Changing an antibody Fv against a Bacteroidota arsenate reductase

The target was an arsenate reductase (glutaredoxin) from Bacteroidota, possibly one domain of the full protein, and the binder was an antibody Fv. All binding outcomes here are predictions drawn from modelled complexes, with nothing measured. Residues are numbered sequentially along each chain, without an antibody numbering scheme.

Target sequence: MITIYHNPRCSKSREAIKFLDEKKVPYKIVEYLKQTPDKNALKTLLNKLHCKPIDVVRKNEELFKTHFKNKNFTDEEWIDIIVQHPILLERPIVEKNYKALIARPTEKIVELL

Starting design: VH: EVKLLESGGGLVKPGGSLKLSCTASGITLEFFETSWVRQIPEKRLEWVASINLDGKTNYPDSVAGRFTISRDNVRNILYLQMSSLRSEDTALYYCARGLTLNYWGQGTLVTVSS VL: DIVMTQAAFSNPVTLGTSASISCRSTKSLENENQGNQFYWYLQKPGQSPQLLIYQASNRYSGVPNRFSSSGSGTDFTLRISRVEAEDVGVYYCAQNLDGTYTFGGGTKLEIK

Predicted structure:
């Protein structure tokens, strides 16, 4: 079962949904702003991504630029920051079993199929 | 390990003032919403102050103008300055971090009595 | 102010059976961007409150899956399957719509 971490206001996130629909792949949507991963859920997702927390932070967000840019945080601190400020989470993230990826570009989703 | 520890509670007369502190270890307060929540000795929980990462504060009408929340980001300490205290302010005062109030301290008791 | 209403006591339950605790708000707690701004907390005897559920249905890390929560808008229910002795305490619902918090009066879980 594929899970997509989705923001409907993001064009790339909508594009990923369309891609899955066109491929007729069953999937579950998590709107992560309304169903925000907690600390352990985010850690599990980062393990599947093979990423450090900073690698999934959206650095063009005004919140990031104002409060977090040019600061050194531990991975644990970044996880705390992302959980409490989920707008910072890069999207879309697509997860299947023990693997996940950031679907940028959208075609990366085929790596999970 | 995350730990929040409140201090500064005690006995004070009506009309008096008291300043509470919450020290944090294993967790940074600066980049998160932080709050004071009080518990009337038997059951009721009542939020009394919050401060966000931009320094914006918020209060319920019951304490507005009498209580001031502040945060020392360098020392990682949350404060609650209470003035014009009333008997109905008698409570156990918790600090909490996060919009979800997912971290709580153990509380410090404030008793307002003649 | 948004008033959160819950009964002071649950229906008494036998250990190992299910319990349900209801909470009602005077206003819809749905936020178009952040979902339902609704929470459940447990306060065990002699302890600080602890978060169980956030955004109406998400279990907080470390909360057993026998806890579940459903509802949206104004009506919310916490369900505990297979109640254990450690589940004894007072359950509080709360809201944080628009940057203010209000709590329900608490529901004490009673074991037969």
């Amino acid at each position: 079962m594929i899970t997509i971490y989705h923001n409907p206001r993001c064009s790339k996130s909508r594009e990923a949904i369309k891609f899955l629909d066109e491929k007729k792949v069953p999937y579950k949507i998590v709107e992560y702003l309304k169903q925000t991963p907690d600390k352990n859920a985010l850690k599990t997702l980062l393990n599947k991504l093979h990423c450090k927390p900073i690698d999934v932070v959206r650095k063009n967000e005004e919140l990031f630029k104002t409060h977090f840019k040019n600061k050194n945080f531990t991975d644990e601190e970044w996880i705390d920051i992302i959980v409490q400020h989920p707008i910072l989470l890069e999207r879309p993230i697509v997860e299947k079993n023990y693997k996940a990826l950031i679907a940028r570009p959208t075609e990366k989703i085929v790596e999970l199929l | 390990e995350v730990k929040l520890l409140e201090s500064g509670g005690g006995l004070v007369k009506p009309g008096g003032s008291l300043k509470l502190s919450c020290t944090a270890s294993g967790i940074t307060l600066e980049f998160f919403e932080t709050s004071w929540v009080r518990q009337i000795p038997e059951k009721r929980l009542e939020w009394v102050a919050s401060i966000n990462l931009d320094g914006k504060t918020n209060y319920p009408d019951s304490v507005a103008g009498r209580f001031t929340i502040s945060r020392d980001n360098v020392r990682n300490i949350l404060y609650l300055q209470m003035s014009s205290l009333r008997s109905e302010d008698t409570a156990l005062y918790y600090c909490a971090r996060g919009l979800t109030l997912n971290y709580w301290g153990q509380g410090t008791l404030v008793t307002v009595s003649s | 102010d948004i008033v959160m209403t819950q009964a002071a006591f649950s229906n008494p339950v036998t250990l190992g059976t299910s319990a349900s605790i209801s909470c009602r708000s005077t206003k819809s707690l749905e936020n178009e961007n952040q979902g339902n701004q609704f929470y459940w907390y447990l306060q065990k005897p002699g302890q600080s409150p602890q978060l169980l559920i956030y955004q109406a249905s998400n279990r907080y890390s470390g909360v057993p899956n026998r806890f579940s929560s459903s509802g949206s808008g104004t009506d919310f229910t916490l369900r505990i399957s297979r109640v254990e002795a450690e589940d004894v305490g007072v359950y509080y619902c709360a809201q944080n719509l628009d940057g203010t918090y209000t709590f329900g009066g608490g529901t004490k879980l009673e074991i037969k």

The heavy chain began on a largely helical patch. Heavy Phe31 lay against target His67, Phe68, Lys71 and Phe73, and heavy Phe32 against target Asp80, Ile81 and Gln84. Heavy Leu53 and Asp54 met target His67, while heavy Arg97 formed a salt bridge with target Asp80. The light chain followed the target loop from Leu33 to Asp38, mainly through hydrogen bonds from light Glu32, Tyr54, Gln55 and Ser61. Each mutant was built on the best design so far, the incumbent, and compared with it.

Mutant 1. Heavy Phe31 to Asn, in CDR-H1, lost to the incumbent on predicted affinity. Asn still reached target Phe68 and Phe73, but gave up contact with His67 and Lys71, along with the backbone hydrogen bond to His85. A small polar side chain probably covered this aromatic patch too poorly.

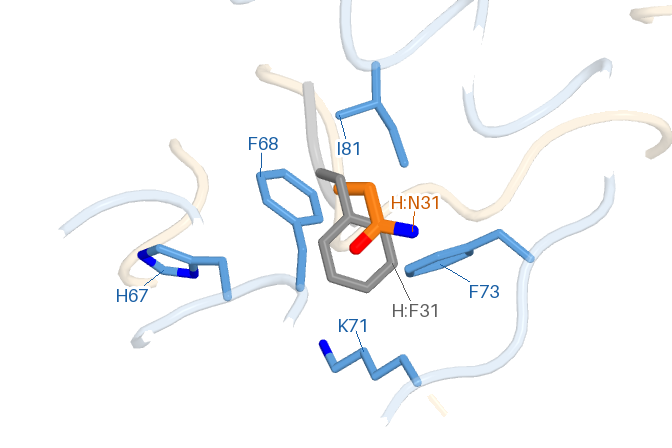
Heavy Phe31 to Asn beside target His67, Phe68, Lys71 and Phe73, with the old side chain gray, the new one orange and target residues blue. Dashes in these pictures mark polar contacts in a single prediction; the discussion ignores those that don't recur across predictions.

Mutant 2. With light Asn58 changed to Leu, predicted affinity stayed about the same. This CDR-L2 position had only grazed target Gln35 and Thr36, and Leu settled against Gln35. Nonpolar contact with a polar loop residue apparently offered little, and the change was dropped.

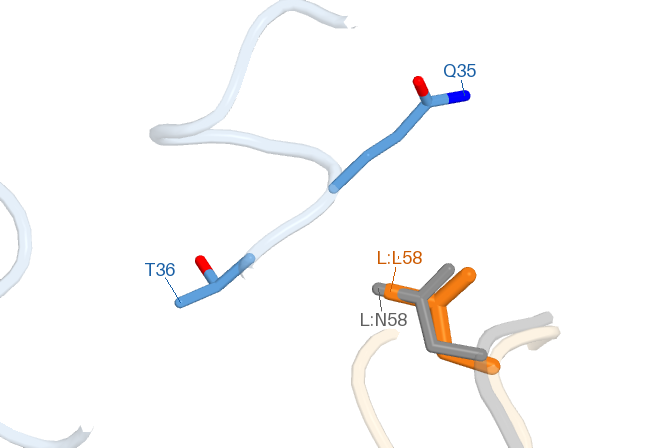
Light Asn58 to Leu beside target Gln35 and Thr36.

Mutant 3. Changing heavy Phe31 to Leu decreased the computed affinity. Leu kept target Phe68, Phe73 and the backbone bond to His85, and picked up Ile81, but no longer reached His67 or Lys71. Taken with the Asn result, this suggested that hydrophobicity alone was insufficient and that the broad, flat ring mattered.

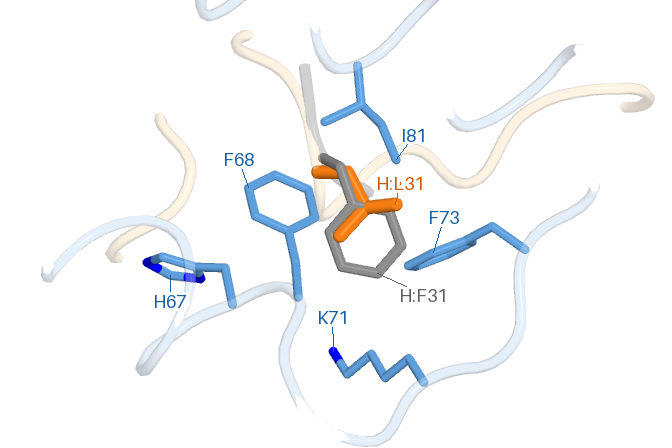
Heavy Phe31 to Leu among target His67, Phe68, Lys71, Phe73 and Ile81.

Mutant 4. Light Gly35 to Asn, in CDR-L1, was predicted to be strongly unfavorable. Gly had only brushed target Lys34, and the mutant could not be placed reliably on the target, so no new contacts could be read. Glycine fits tight spaces and unusual backbone angles, and the loop may have needed either property.

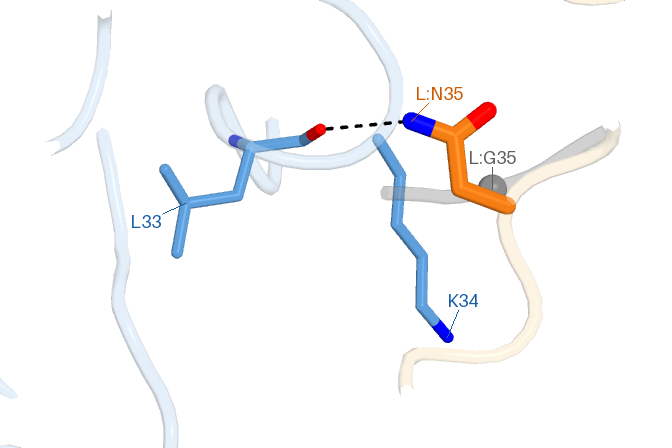
Light Gly35 to Asn near target Leu33 and Lys34.

Mutant 5. Heavy Leu99 to Phe, in CDR-H3, was predicted to roughly preserve affinity. The backbone hydrogen bond to target Gln84 survived, and the ring added contact with that same residue. Extra nonpolar bulk seemed to be tolerated without being useful, so Leu stayed.

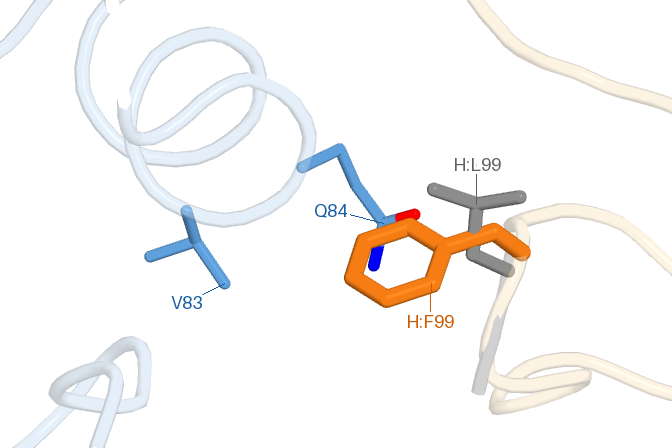
Heavy Leu99 to Phe near target Val83 and Gln84.

Mutant 6. Heavy Glu30 to Val, heavy Gly98 to Leu and light Gly35 to Arg were together expected to weaken binding greatly. The original residues had been at the fringes of target Lys71, Gln84 and Lys34, respectively, and the mutant had no trustworthy pose. Replacing light Gly35 was a plausible culprit after mutant 4, but the three effects could not be separated.

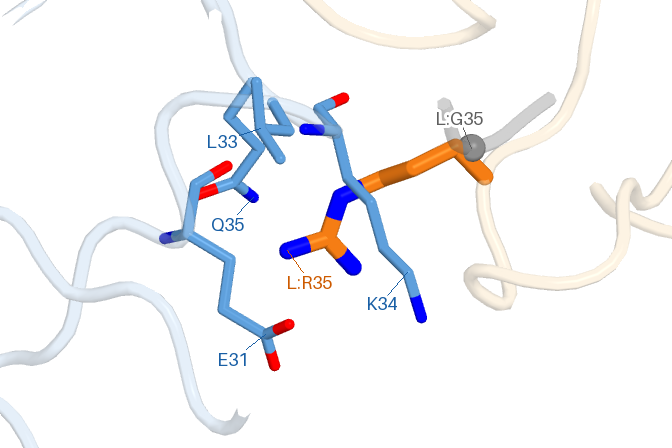
Light Gly35 to Arg, overlaid on the earlier design's pose, near target Glu31, Leu33, Lys34 and Gln35.

Mutant 7. Light Gln34 to Tyr beat the incumbent on predicted affinity. In CDR-L1, Gln had hardly met target Leu33 and Lys34, whereas Tyr rested against Leu33. Covering that hydrophobic side chain with a ring probably supplied the gain. This mutant became the incumbent.

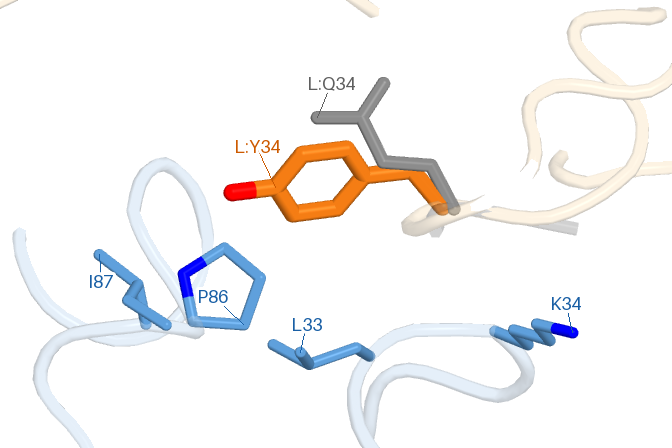
Light Gln34 to Tyr near target Leu33, Lys34, Pro86 and Ile87.

Mutant 8. For light Asn33 to Glu, predicted affinity held about level. Asn had hydrogen-bonded to target Arg9 in the starting design, but in this incumbent it only skimmed Arg9, Leu33 and Lys34. Glu leaned on Leu33 and formed no salt bridge with Arg9, which may explain why its charge brought no benefit. The change was set aside.

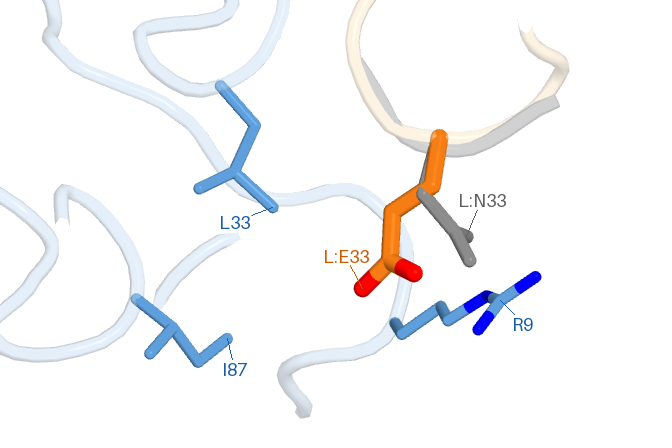
Light Asn33 to Glu near target Arg9, Leu33 and Ile87.

Mutant 9. In CDR-H2, the heavy Asp54 to Thr change lowered modelled affinity. Thr still touched target His67 but lost the hydrogen bond to it, and a new contact between light Tyr60 and target Asp38 did not compensate. The branched Thr probably could not place its oxygen where Asp had.

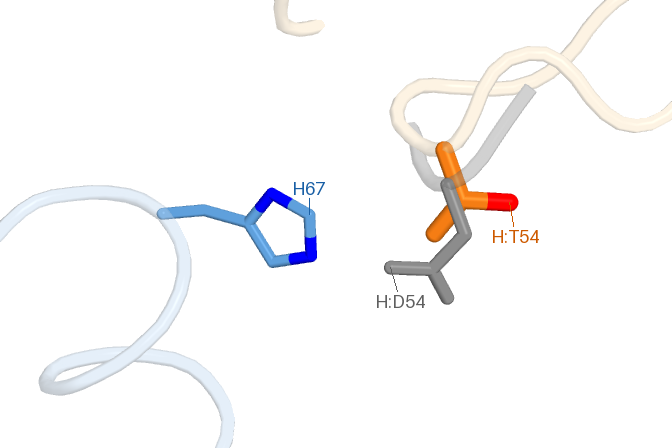
Heavy Asp54 to Thr beside target His67.

Mutant 10. Heavy Phe31 to Asn, light Asn33 to Tyr and light Tyr34 back to Gln made a combination predicted to be very unfavorable. Light Tyr33 lay against target Arg9 and hydrogen-bonded to it, and heavy Glu30 gained a salt bridge with target Lys71. However, heavy Asn31 again lost target His67, Lys71 and His85, while light Gln34 let go of target Leu33. Mutants 1 and 7 suggested that losing both rings outweighed the additions, though Tyr33's own effect remained unknown.

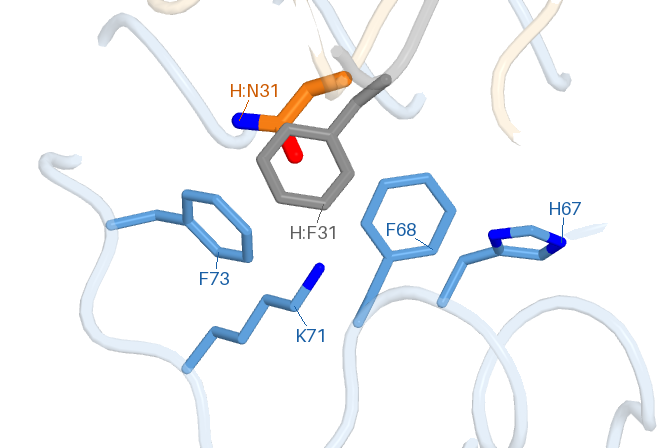
Heavy Phe31 to Asn beside target His67, Phe68, Lys71 and Phe73.

Mutant 11. Heavy Leu99 to Lys was predicted to enhance affinity. Lys made the same backbone hydrogen bond to target Gln84, and elsewhere light Glu32 gained a salt bridge with target Arg9. The local contacts did not explain the improvement. Since Phe had made little difference here, charge or a subtle shift in pose seemed likelier than bulk. Lys99 was carried forward alongside light Tyr34.

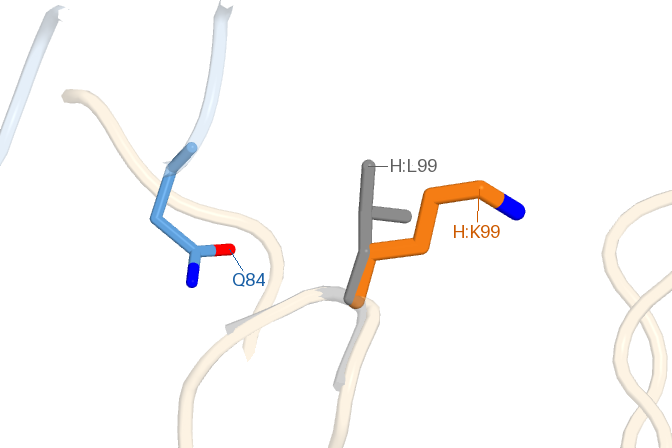
Heavy Leu99 to Lys beside target Gln84.

Mutant 12. Heavy Thr28 to Ala, Phe32 to Leu and Thr100 to Lys were jointly expected to weaken binding. Position 28 had no lasting target contact either way, and position 100 stayed peripheral. Leu32 kept target Gln84 but lost Asp80 and Ile81. Heavy Arg97 also lost its salt bridge, and heavy Phe31 its contact with target His67. Heavy Ile27, Asn102 and Tyr103 picked up target Ile81, Gln84 and Asp80, respectively, apparently without making up the loss. Shrinking Phe32 was a likely cause, but was not tested alone.

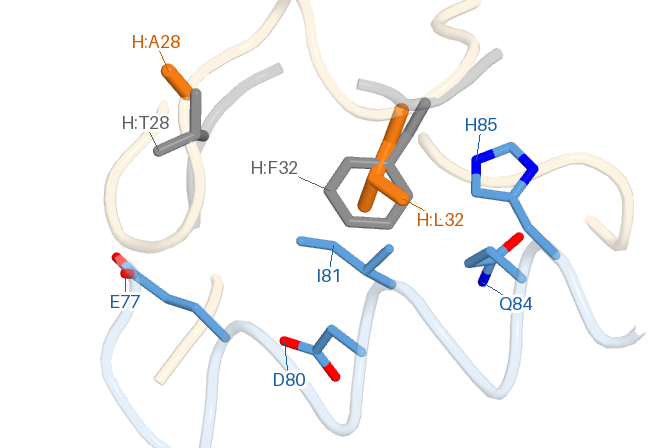
Heavy Phe32 to Leu and Thr28 to Ala, with target Glu77, Asp80, Ile81, Gln84 and His85.

Mutant 13. Heavy Phe31 to Tyr roughly tied with the incumbent on predicted affinity. Tyr retained target His67, Phe68, Phe73 and the backbone bond to His85, and now met Lys71 through a hydrogen bond. Alongside Asn and Leu, this pointed to the aromatic ring as the useful feature, with the hydroxyl optional. Phe was retained.

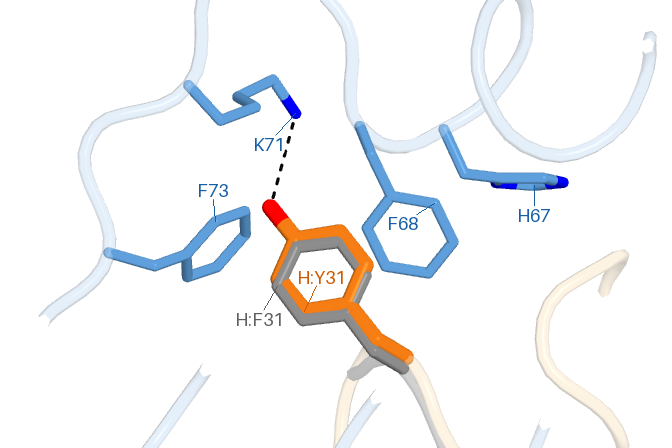
Heavy Phe31 to Tyr beside target His67, Phe68, Lys71 and Phe73.

Mutant 14. When heavy Glu30 became Arg, predicted affinity went down. Glu had sat loosely near target Lys71, while Arg hydrogen-bonded to target His67. The new bond could not account for a decline, but reversing the charge near a lysine may have cost more than the bond returned.

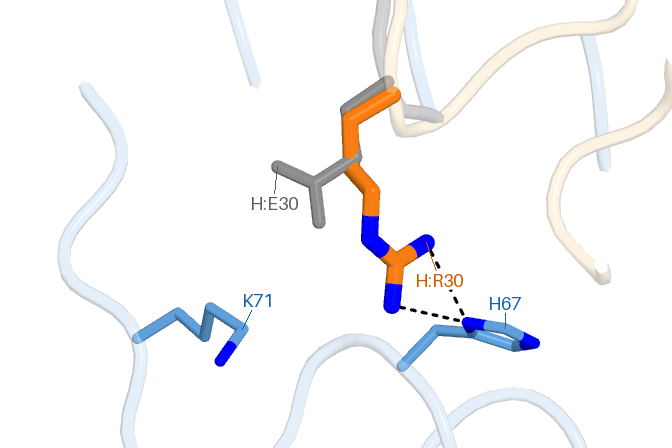
Heavy Glu30 to Arg near target His67 and Lys71.

Mutant 15. Changing heavy Phe32 to Thr, heavy Leu53 to Val and light Gln55 to Glu sharply decreased computed affinity. No dependable pose emerged. Phe32 had covered target Asp80, Ile81 and Gln84, and Leu53 had met target Leu63, His67 and His85. Gln55 had hydrogen-bonded to the target backbone at Leu33 and Thr36, and to the Thr36 side chain. Smaller residues could have left gaps, and Glu lacks the amide donor of Gln, but no single change could be blamed.

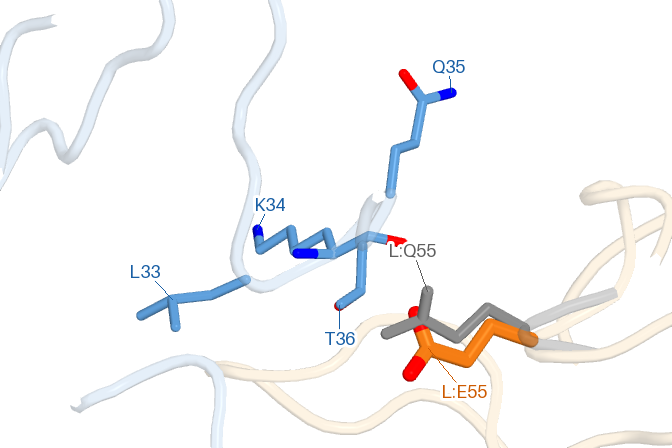
Light Gln55 to Glu, overlaid on the earlier design's pose, beside target Leu33, Lys34, Gln35 and Thr36.

Mutant 16. Heavy Asp54 to Asn had essentially no predicted effect. The similarly shaped Asn kept the hydrogen bond to target His67 that Thr had lost, suggesting that the bond mattered more than the negative charge. Asp stayed in place.

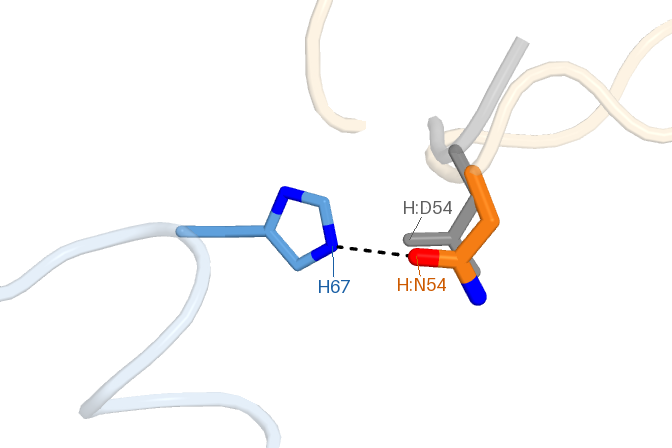
Heavy Asp54 to Asn beside target His67.

Mutant 17. Heavy Asn102 to Asp, light Asn33 to Glu and light Asn58 to Gln were together predicted to enhance affinity. Heavy Asp102 turned a marginal contact with target Gln84 into a hydrogen bond, despite approaching the like-charged Asp80. Light Glu33 traded a hydrogen bond to target Arg9, present in this incumbent, for contact with Leu33. The longer light Gln58 rested on target Gln35 and hydrogen-bonded to the Thr36 backbone.

Elsewhere, heavy Arg97 gained contact with target Gln84, and light Ser61 with target Asp38. Lost were heavy Phe31's contact with target His67, heavy Lys99's backbone bond and light Glu32's salt bridge. Glu33 alone had been neutral earlier, so the new hydrogen bonds were plausible contributors, though neither was isolated. All three changes entered the incumbent.

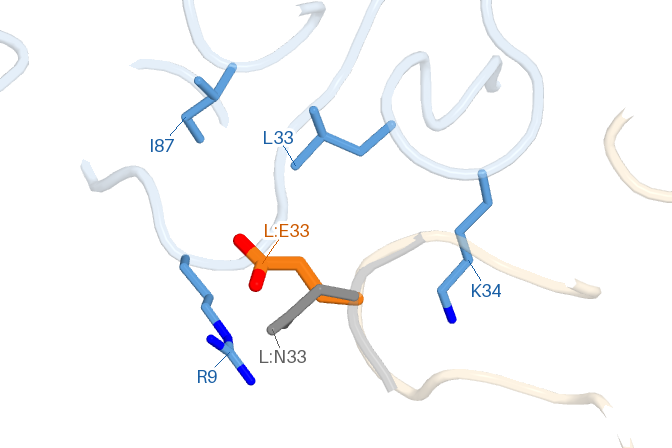
Light Asn33 to Glu near target Arg9, Leu33, Lys34 and Ile87.

Mutant 18. Heavy Phe32 to Tyr was expected to leave binding about unchanged. The ring still lay against target Ile81 and Gln84, while contact with Asp80 became a hydrogen bond. That bond may only have repaid the cost of stripping water from the polar groups, and Phe was kept.

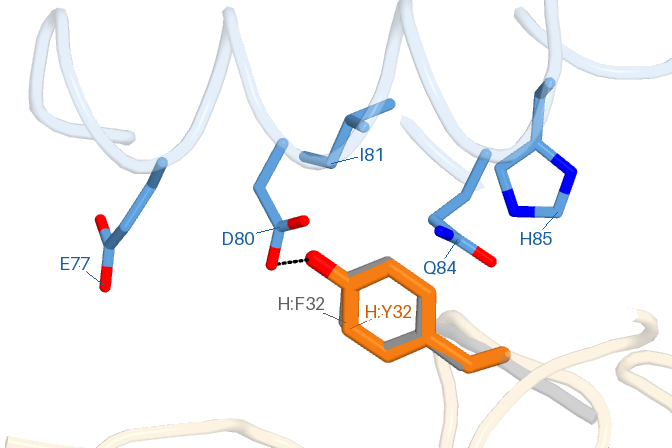
Heavy Phe32 to Tyr with target Glu77, Asp80, Ile81, Gln84 and His85.

The best design overall was mutant 17, predicted to bind far better than the start and with a confidently modelled interface. It carried heavy Leu99 to Lys and Asn102 to Asp, with light Asn33 to Glu, Gln34 to Tyr and Asn58 to Gln.

Final design: VH: EVKLLESGGGLVKPGGSLKLSCTASGITLEFFETSWVRQIPEKRLEWVASINLDGKTNYPDSVAGRFTISRDNVRNILYLQMSSLRSEDTALYYCARGKTLDYWGQGTLVTVSS VL: DIVMTQAAFSNPVTLGTSASISCRSTKSLENEEYGNQFYWYLQKPGQSPQLLIYQASQRYSGVPNRFSSSGSGTDFTLRISRVEAEDVGVYYCAQNLDGTYTFGGGTKLEIK

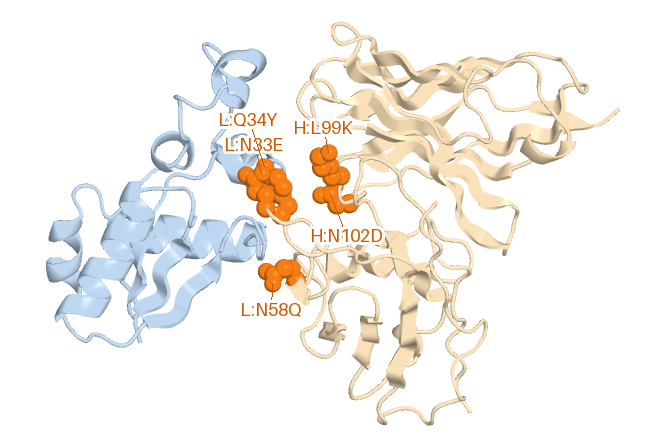
The whole final complex, with the target pale blue, the binder pale orange and side chains that differ from the start as orange spheres.

For this target, the predictions favored aromatic rings at heavy 31, against target Phe68 and Phe73, and at light 34, against target Leu33. Phe or Tyr served equally at heavy 32, over target Ile81 and Gln84. Heavy 54 suited Asp or Asn, which could hydrogen-bond to target His67, and heavy 99 did best with Lys. Heavy Leu53 and Arg97 and light Tyr54, Gln55 and Ser61 supported the final interface, although none was changed alone. Heavy Asp102 with light Glu33 and Gln58 was favored as a set.

The predictions argued against nonaromatic replacements at heavy 31, Thr at heavy 54, Arg at heavy 30 and replacing light Gly35. They also discouraged the combinations that shrank heavy Phe32. An added hydrogen bond often brought no predicted gain, so the modelled preference was to keep the rings and the loop glycine, and to build polar contacts around them.